User: The target is a TonB-like protein from Dinghuibacter.

Target sequence: MRRLLTLLILGCALHTYAQKADTLLISPHTQDRTQILRKVDTLPVYPGGAQAWVRDLKSAVKRNSASIDDDGIASMGECELEFVVWYDGTAGNVRALTMGNSRLAEVAADFINHTKGWIPAKQHGIVVNTYLKVKVKYP

Starting nanobody, numbered sequentially along the chain: QVQLQESGGGLVQPGGSLRLSCAASGSISGINRRGWYRQAPGKQREPVAISVTESKLHYAEPVKGRFTISRDNAQNKVYLQMNSLKPEDTAVYYCWLYDLDTEEESWGQGTQVTVSS

Modelled complex:
């Protein structure tokens, strides 16, 4: 029997255990540094903020425009990528969700993989890894 | 502001040919890319032929060898020669211009191409 004990006994913070098989309370001693969260209290912040993020990504695409143009129609449109911002402020694990074999996706992924200095995500005051998504349009 | 006007669409039998023309007017402030997109009913608009420069041309796989894009820079026109037309080429064809200086896209209103026996 679970303790949605919430209820229970301990007059402390007992309302938090899951009503089903899983407990939803996050404990520091169960935190796995390889865990990557999709929902967090505080999202990561790129160095210089959202304006710098947009500017730097656009700049990377523009610097590679000749090779993207040579890819032709495969690179024309909107590419969506998912990646991880790690607890150490680096980014990685980039996957193209659309346009996966395009030069546009490759350029964007390479840029993301070399970013650093992110303020990482936090969950319950603890620095964590999290997924982010981005869309890149070409031209 | 750039305005694009397509012409040359119509009804044609399979195996036939059409030539689409697109005239551009208004302020075009430099180097621009041109192209043709198409949209069949119930589908998303897709690129068909893109002219990055007069000699750097790209074609969608279903139209390679059948369609040819060309430009007349003196008259600010772009053309699409469509040969060996198939029923699956039936769509509204849109002229497209991308101005590299302003980073703005411009679209025509579209011209219907129908390939049917």
């Amino acid at each position: 029997m679970r303790r949605l004990l919430t209820l229970l006994i301990l007059g402390c913070a007992l309302h938090t255990y899951a009503q089903k098989a899983d407990t939803l309370l996050i404990s520091p001693h169960t935190q796995d540094r390889t865990q990557i969260l999709r929902k967090v209290d505080t999202l990561p912040v790129y160095p210089g903020g959202a304006q710098a993020w947009v500017r730097d990504l656009k700049s990377a695409v523009k610097r590679n425009s000749a090779s993207i143009d040579d890819d032709g129609i495969a690179s024309m449109g909107e590419c969506e990528l998912e990646f991880v911002v790690w607890y150490d402020g680096t980014a990685g694990n980039v996957r193209a969700l659309t346009m996966g074999n395009s030069r546009l996706a490759e350029v964007a992924a390479d840029f993301i993989n070399h970013t650093k200095g992110w303020i990482p995500a936090k969950q319950h005051g603890i620095v964590v890894n999290t997924y982010l998504k981005v869309k890149v349009k070409y031209p | 502001q750039v305005q694009l006007q397509e012409s040359g669409g119509g009804l044609v039998q399979p195996g036939g040919s059409l030539r689409l023309s697109c005239a551009a007017s208004g302020s075009i402030s430099g180097i621009n890319r041109r192209g043709w997109y198409r949209q069949a009913p119930g589908k998303q608009r897709e690129p068909v032929a893109i002219s990055v420069t007069e000699s750097k041309l790209h074609y969608a796989e279903p139209v390679k060898g059948r369609f040819t894009i060309s430009r007349d820079n003196a008259q600010n026109k772009v053309y699409l020669q469509m040969n060996s037309l198939k029923p699956e080429d039936t769509a509204v064809y849109y002229c497209w211009l991308y101005d590299l200086d302003t980073e703005e896209e411009s679209w025509g209103q579209g011209t219907q191409v129908t390939v049917s026996s």

Advisor: The structures and binding effects that follow, however plausible, are predictions rather than measurements.

User: Tell me what H58N+Y98F does to the nanobody's predicted affinity.

Advisor: Lowers it. In the binder's CDR2, H58 hydrogen-bonds to the backbone of target D69 and rests against D70 and G72, while Y98 in CDR3 lies on target P139. The candidate has no reliable bound structure, so the responsible mutation is unclear.

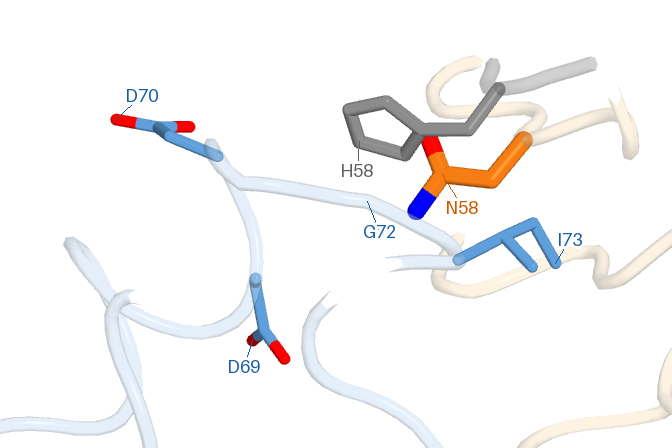
H58N near target D69, D70, G72 and I73, with the old side chain gray, the new orange and target residues blue. Each close-up shows one of several predicted models, with close polar atoms joined by dashes; the discussion ignores those that don't recur across predictions.

User: Does I50D+H58F+E105Q favour binding or disfavour it?

Advisor: Disfavours it, by prediction. Binder I50, in CDR2, contacts target I73 and M76, and binder E105, in CDR3, forms a salt bridge with target K137. The new contacts are uncertain, but putting charge against hydrophobic residues and neutralising that bridge could both hurt.

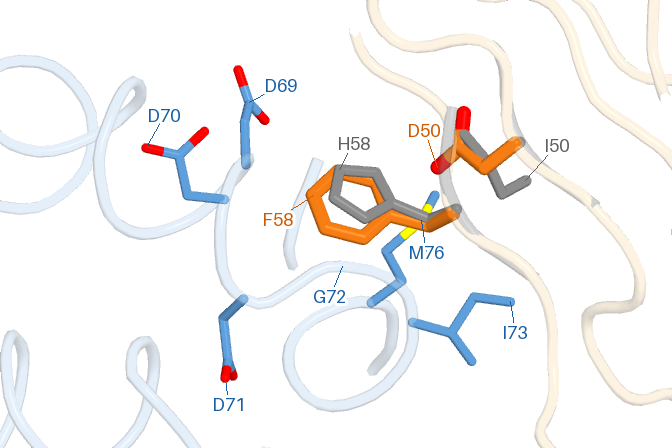
H58F and I50D overlaid on the parent's pose, near target D69, G72, I73 and M76.

User: Is binding enhanced by R33F+Y98E?

Advisor: No, predicted binding is diminished. Binder R33, in CDR1, pairs with target D69 and hydrogen-bonds to target Y138. Phenylalanine can do neither, and glutamate seems a poor partner for target P139, though the candidate cannot be placed confidently.

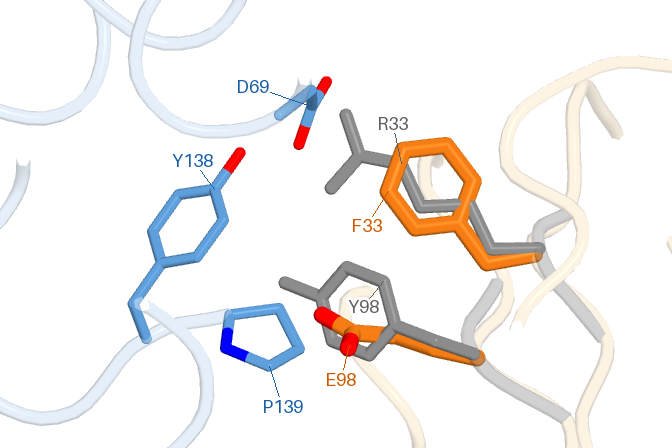
R33F+Y98E overlaid on the parent's pose, with target D69, Y138 and P139.

User: Predict the direction in which Y59L+Y98L+E103S shifts affinity.

Advisor: Downward; modelled affinity drops. Binder Y59, in CDR2, only grazes target I73. Likelier costs are losing the ring on target P139 and the salt bridge from CDR3's E103 to target K62, but no dependable structure confirms this.

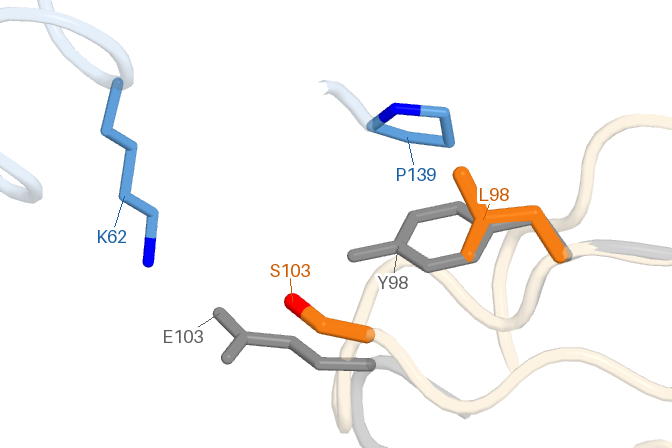
E103S and Y98L superimposed on the parent, with target K62 and P139.

User: What does I50W+E103D do to predicted affinity?

Advisor: Lowers it. Tryptophan may crowd target I73 and M76, where isoleucine fits, while aspartate keeps the charge facing target K62 on a shorter side chain. Their actual placement is unresolved.

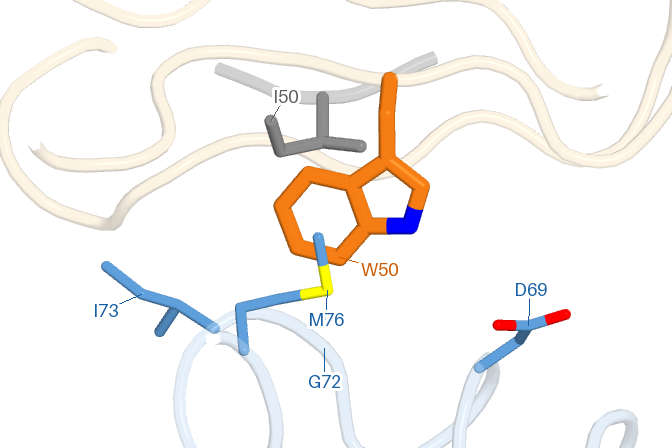
I50W beside target D69, G72, I73 and M76.

User: Does Y98M+E103H favour binding or disfavour it?

Advisor: Disfavours it, as computed. No clear binding mode emerges, but the binder gives up both the ring on target P139 and the acid paired with target K62, and either could matter.

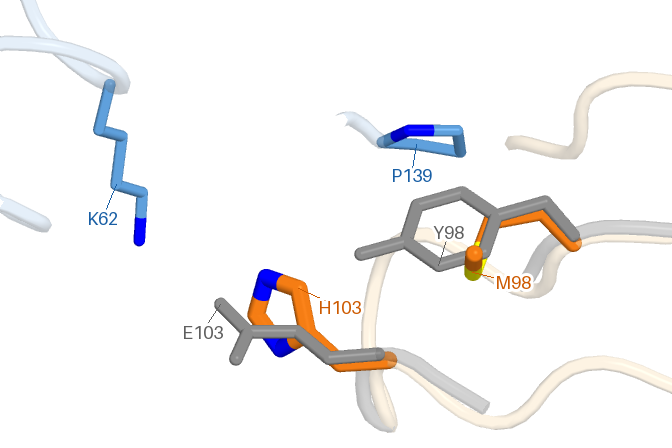
Y98M+E103H superimposed on the parent, with target K62 and P139.

User: Is binding enhanced by N32A+I50V?

Advisor: Yes, predicted binding is enhanced, and this becomes the parent sequence. Binder position 32, in CDR1, makes no lasting target contact before or after. Valine keeps isoleucine's hydrophobic contacts with target I73 and M76, so the contacts don't explain the gain.

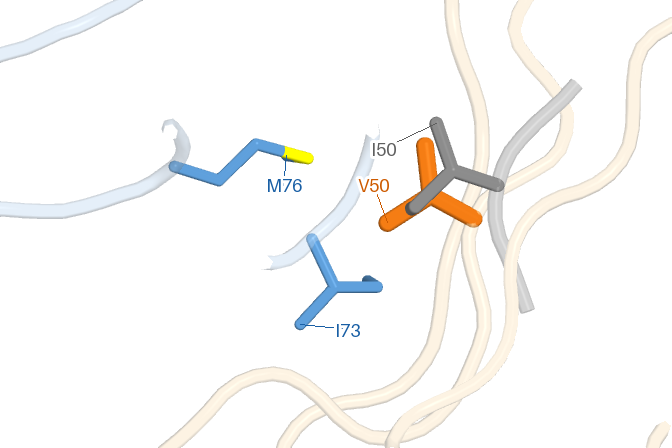
I50V beside target I73 and M76.

User: Predict which way T53S+Y98F+E103D shifts affinity.

Advisor: Downward; affinity is expected to drop. In the parent sequence, CDR2's T53 has no consistent partner, Y98 meets target P139, and E103 bridges target K58 and K62. All three mutations are conservative, and without a trustworthy structure the loss is unexplained.

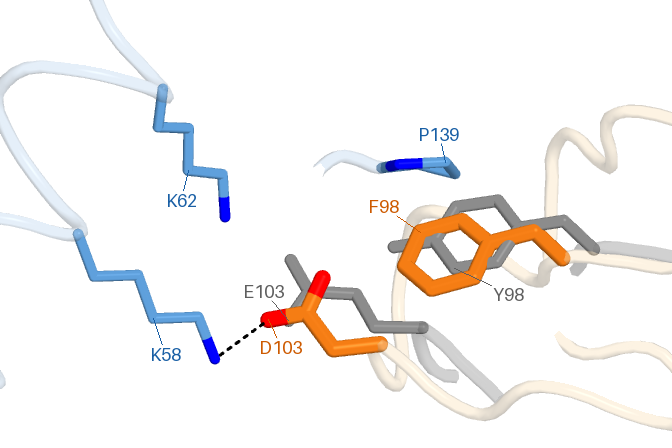
E103D and Y98F with target K58, K62 and P139.

User: Tell me what V50T+Y59W does to predicted affinity.

Advisor: Lowers it sharply. Threonine brings a hydroxyl to valine's hydrophobic contact with target I73 and M76, and tryptophan adds bulk where tyrosine brushes I73. Either may be disruptive, though the resulting geometry is uncertain.

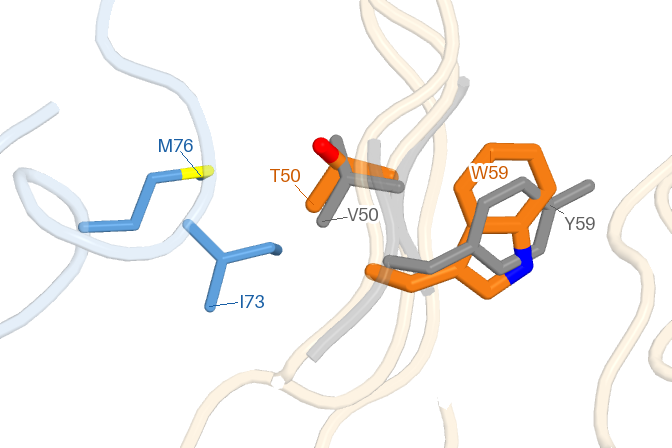
V50T+Y59W beside target I73 and M76.

User: Does Y59F+Y98P+E105T favour binding or disfavour it?

Advisor: Strongly disfavours it, by prediction. Proline removes the aromatic ring from target P139 and may distort CDR3, while threonine cannot keep the salt bridge to target K137. There is no convincing complex to check this against.

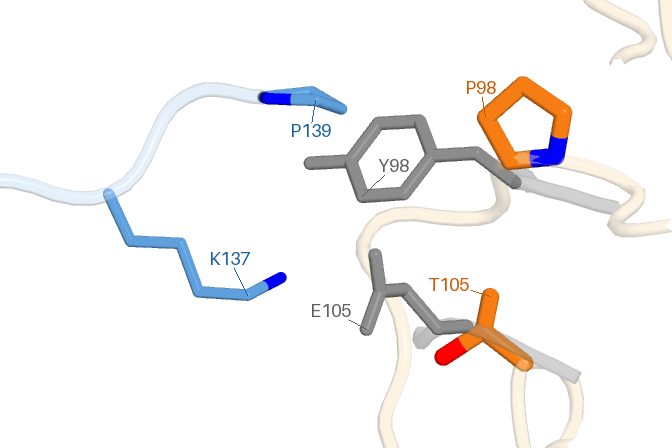
Y98P and E105T overlaid on the parent's pose, with target K137 and P139.

User: Is binding enhanced by Y59W+Y98P?

Advisor: No, predicted binding is greatly diminished. The replaced tyrosines sit by target I73 and P139, and their successors cannot be placed reliably. Both mutations appear in earlier large losses, so bulk, backbone strain or both could be responsible.

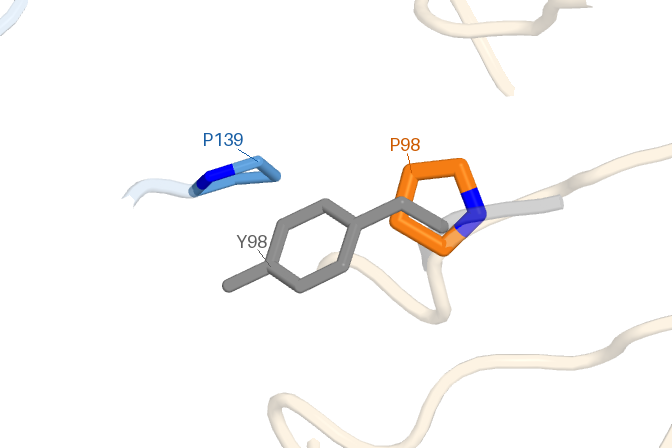
Y98P superimposed on the parent, with target P139.

User: Predict the direction in which Y98F+L100E shifts affinity.

Advisor: Upward; modelled affinity rises greatly, making this the parent sequence. Binder F98 stays on target P139, and binder R33 now joins it there. CDR3 position 100 has no steady contact either way, though an acid might suit the site's lysines. Y98F also occurs in losing candidates, and neither mutation is tested alone.

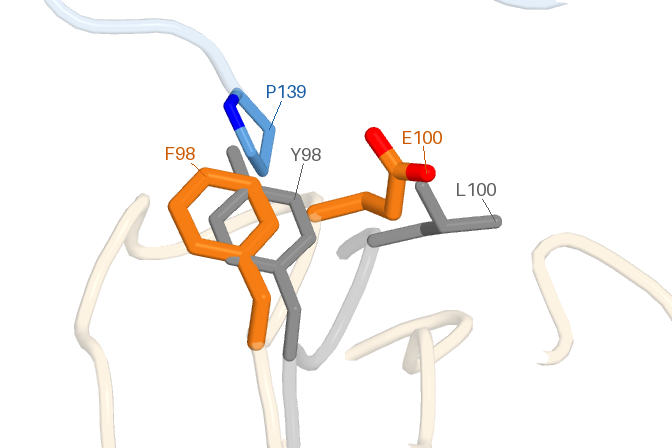
Y98F+L100E with target P139.

User: Tell me what H58N+E100D+E103D does to predicted affinity.

Advisor: Raises it, and this becomes the parent sequence. Binder N58 keeps histidine's hydrogen bond to the target D69 backbone and its contacts with G72 and I73. Binder D103 still bridges target K58 and K62, and binder D100 gains a backbone hydrogen bond to K62. Elsewhere, the binder's framework P47 gains contact with target M76, and its CDR2 V52 with target D69. These additions may explain the rise. H58N and E103D both appear in earlier losses, so context seems to matter.

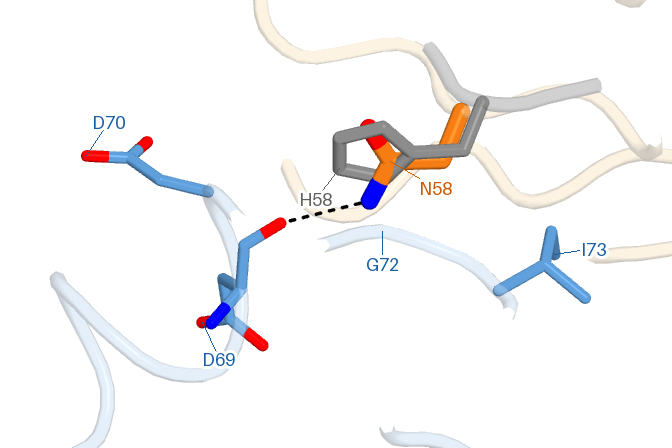
H58N beside target D69, D70, G72 and I73.

User: Does R33K+Y59I+F98Y favour binding or disfavour it?

Advisor: Strongly disfavours it, as computed. Binder K33 keeps arginine's salt bridge to target D69 and contact with P139, but loses the hydrogen bond to target Y138. Binder I59 still skims target I73, and binder Y98 still meets P139. The lost bond is a plausible cause, but the other mutations may contribute.

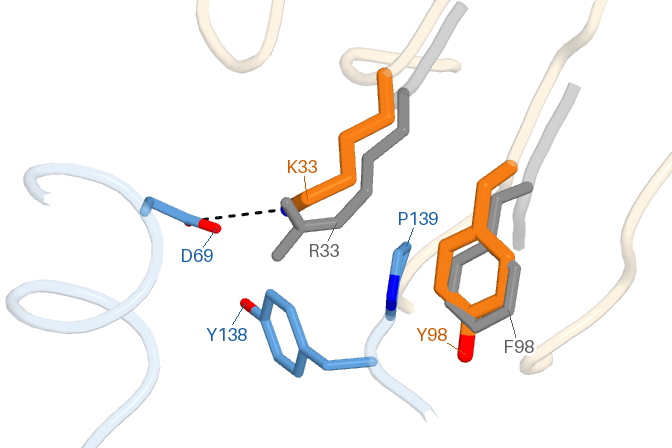
R33K and F98Y with target D69, Y138 and P139.

User: Is binding enhanced by N58P+F98A?

Advisor: No, predicted binding is greatly diminished. Proline may disrupt the hydrogen bond to the target D69 backbone, and alanine leaves little to cover target P139. Both are inferences, since the candidate's placement is uncertain.

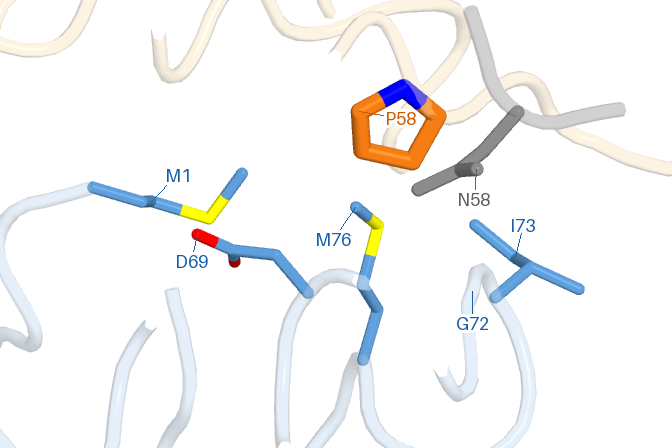
N58P near target D69, G72, I73 and M76.

User: Which candidate is best overall?

Advisor: The one carrying N32A+I50V+H58N+Y98F+L100D+E103D relative to the start. It is predicted to bind far better than the starting nanobody, with a confidently modelled interface.

Its sequence: QVQLQESGGGLVQPGGSLRLSCAASGSISGIARRGWYRQAPGKQREPVAVSVTESKLNYAEPVKGRFTISRDNAQNKVYLQMNSLKPEDTAVYYCWLFDDDTDEESWGQGTQVTVSS

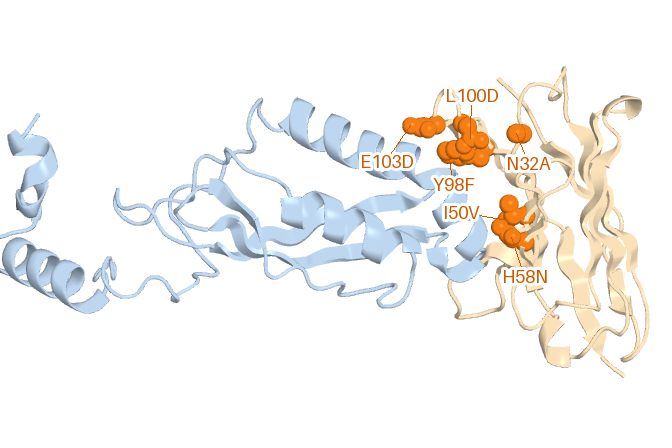
The final complex, with the target pale blue, the binder pale orange and side chains that differ from the start as orange spheres.

User: What does this target want from a binder?

Advisor: The predictions favour hydrophobic packing supported by complementary charges. The binder's P47, V50, W96 and F98 together cover target I73, M76 and P139, with a compact nonpolar side chain favoured at 50 and phenylalanine at 98.

Target D69 and D70 take positive partners, binder R33 and K56, with arginine also reaching target Y138. Binder V52 rests on D69, and binder N58 hydrogen-bonds to that residue's backbone. The target's lysines suit an acidic CDR3: D103 pairs with target K58 and K62, E105 pairs with target K137, and D100 adds a backbone hydrogen bond to K62.

In the binder, the predictions argue against polar or bulky residues at 50, proline at 58 or 98, losing the aromatic ring at 98, replacing R33, and removing the charge at 103 or 105. Every candidate replacing Y59 also loses, despite its marginal contact. Because all these mutations come in combinations, each preference is an inference that may depend on the surrounding sequence.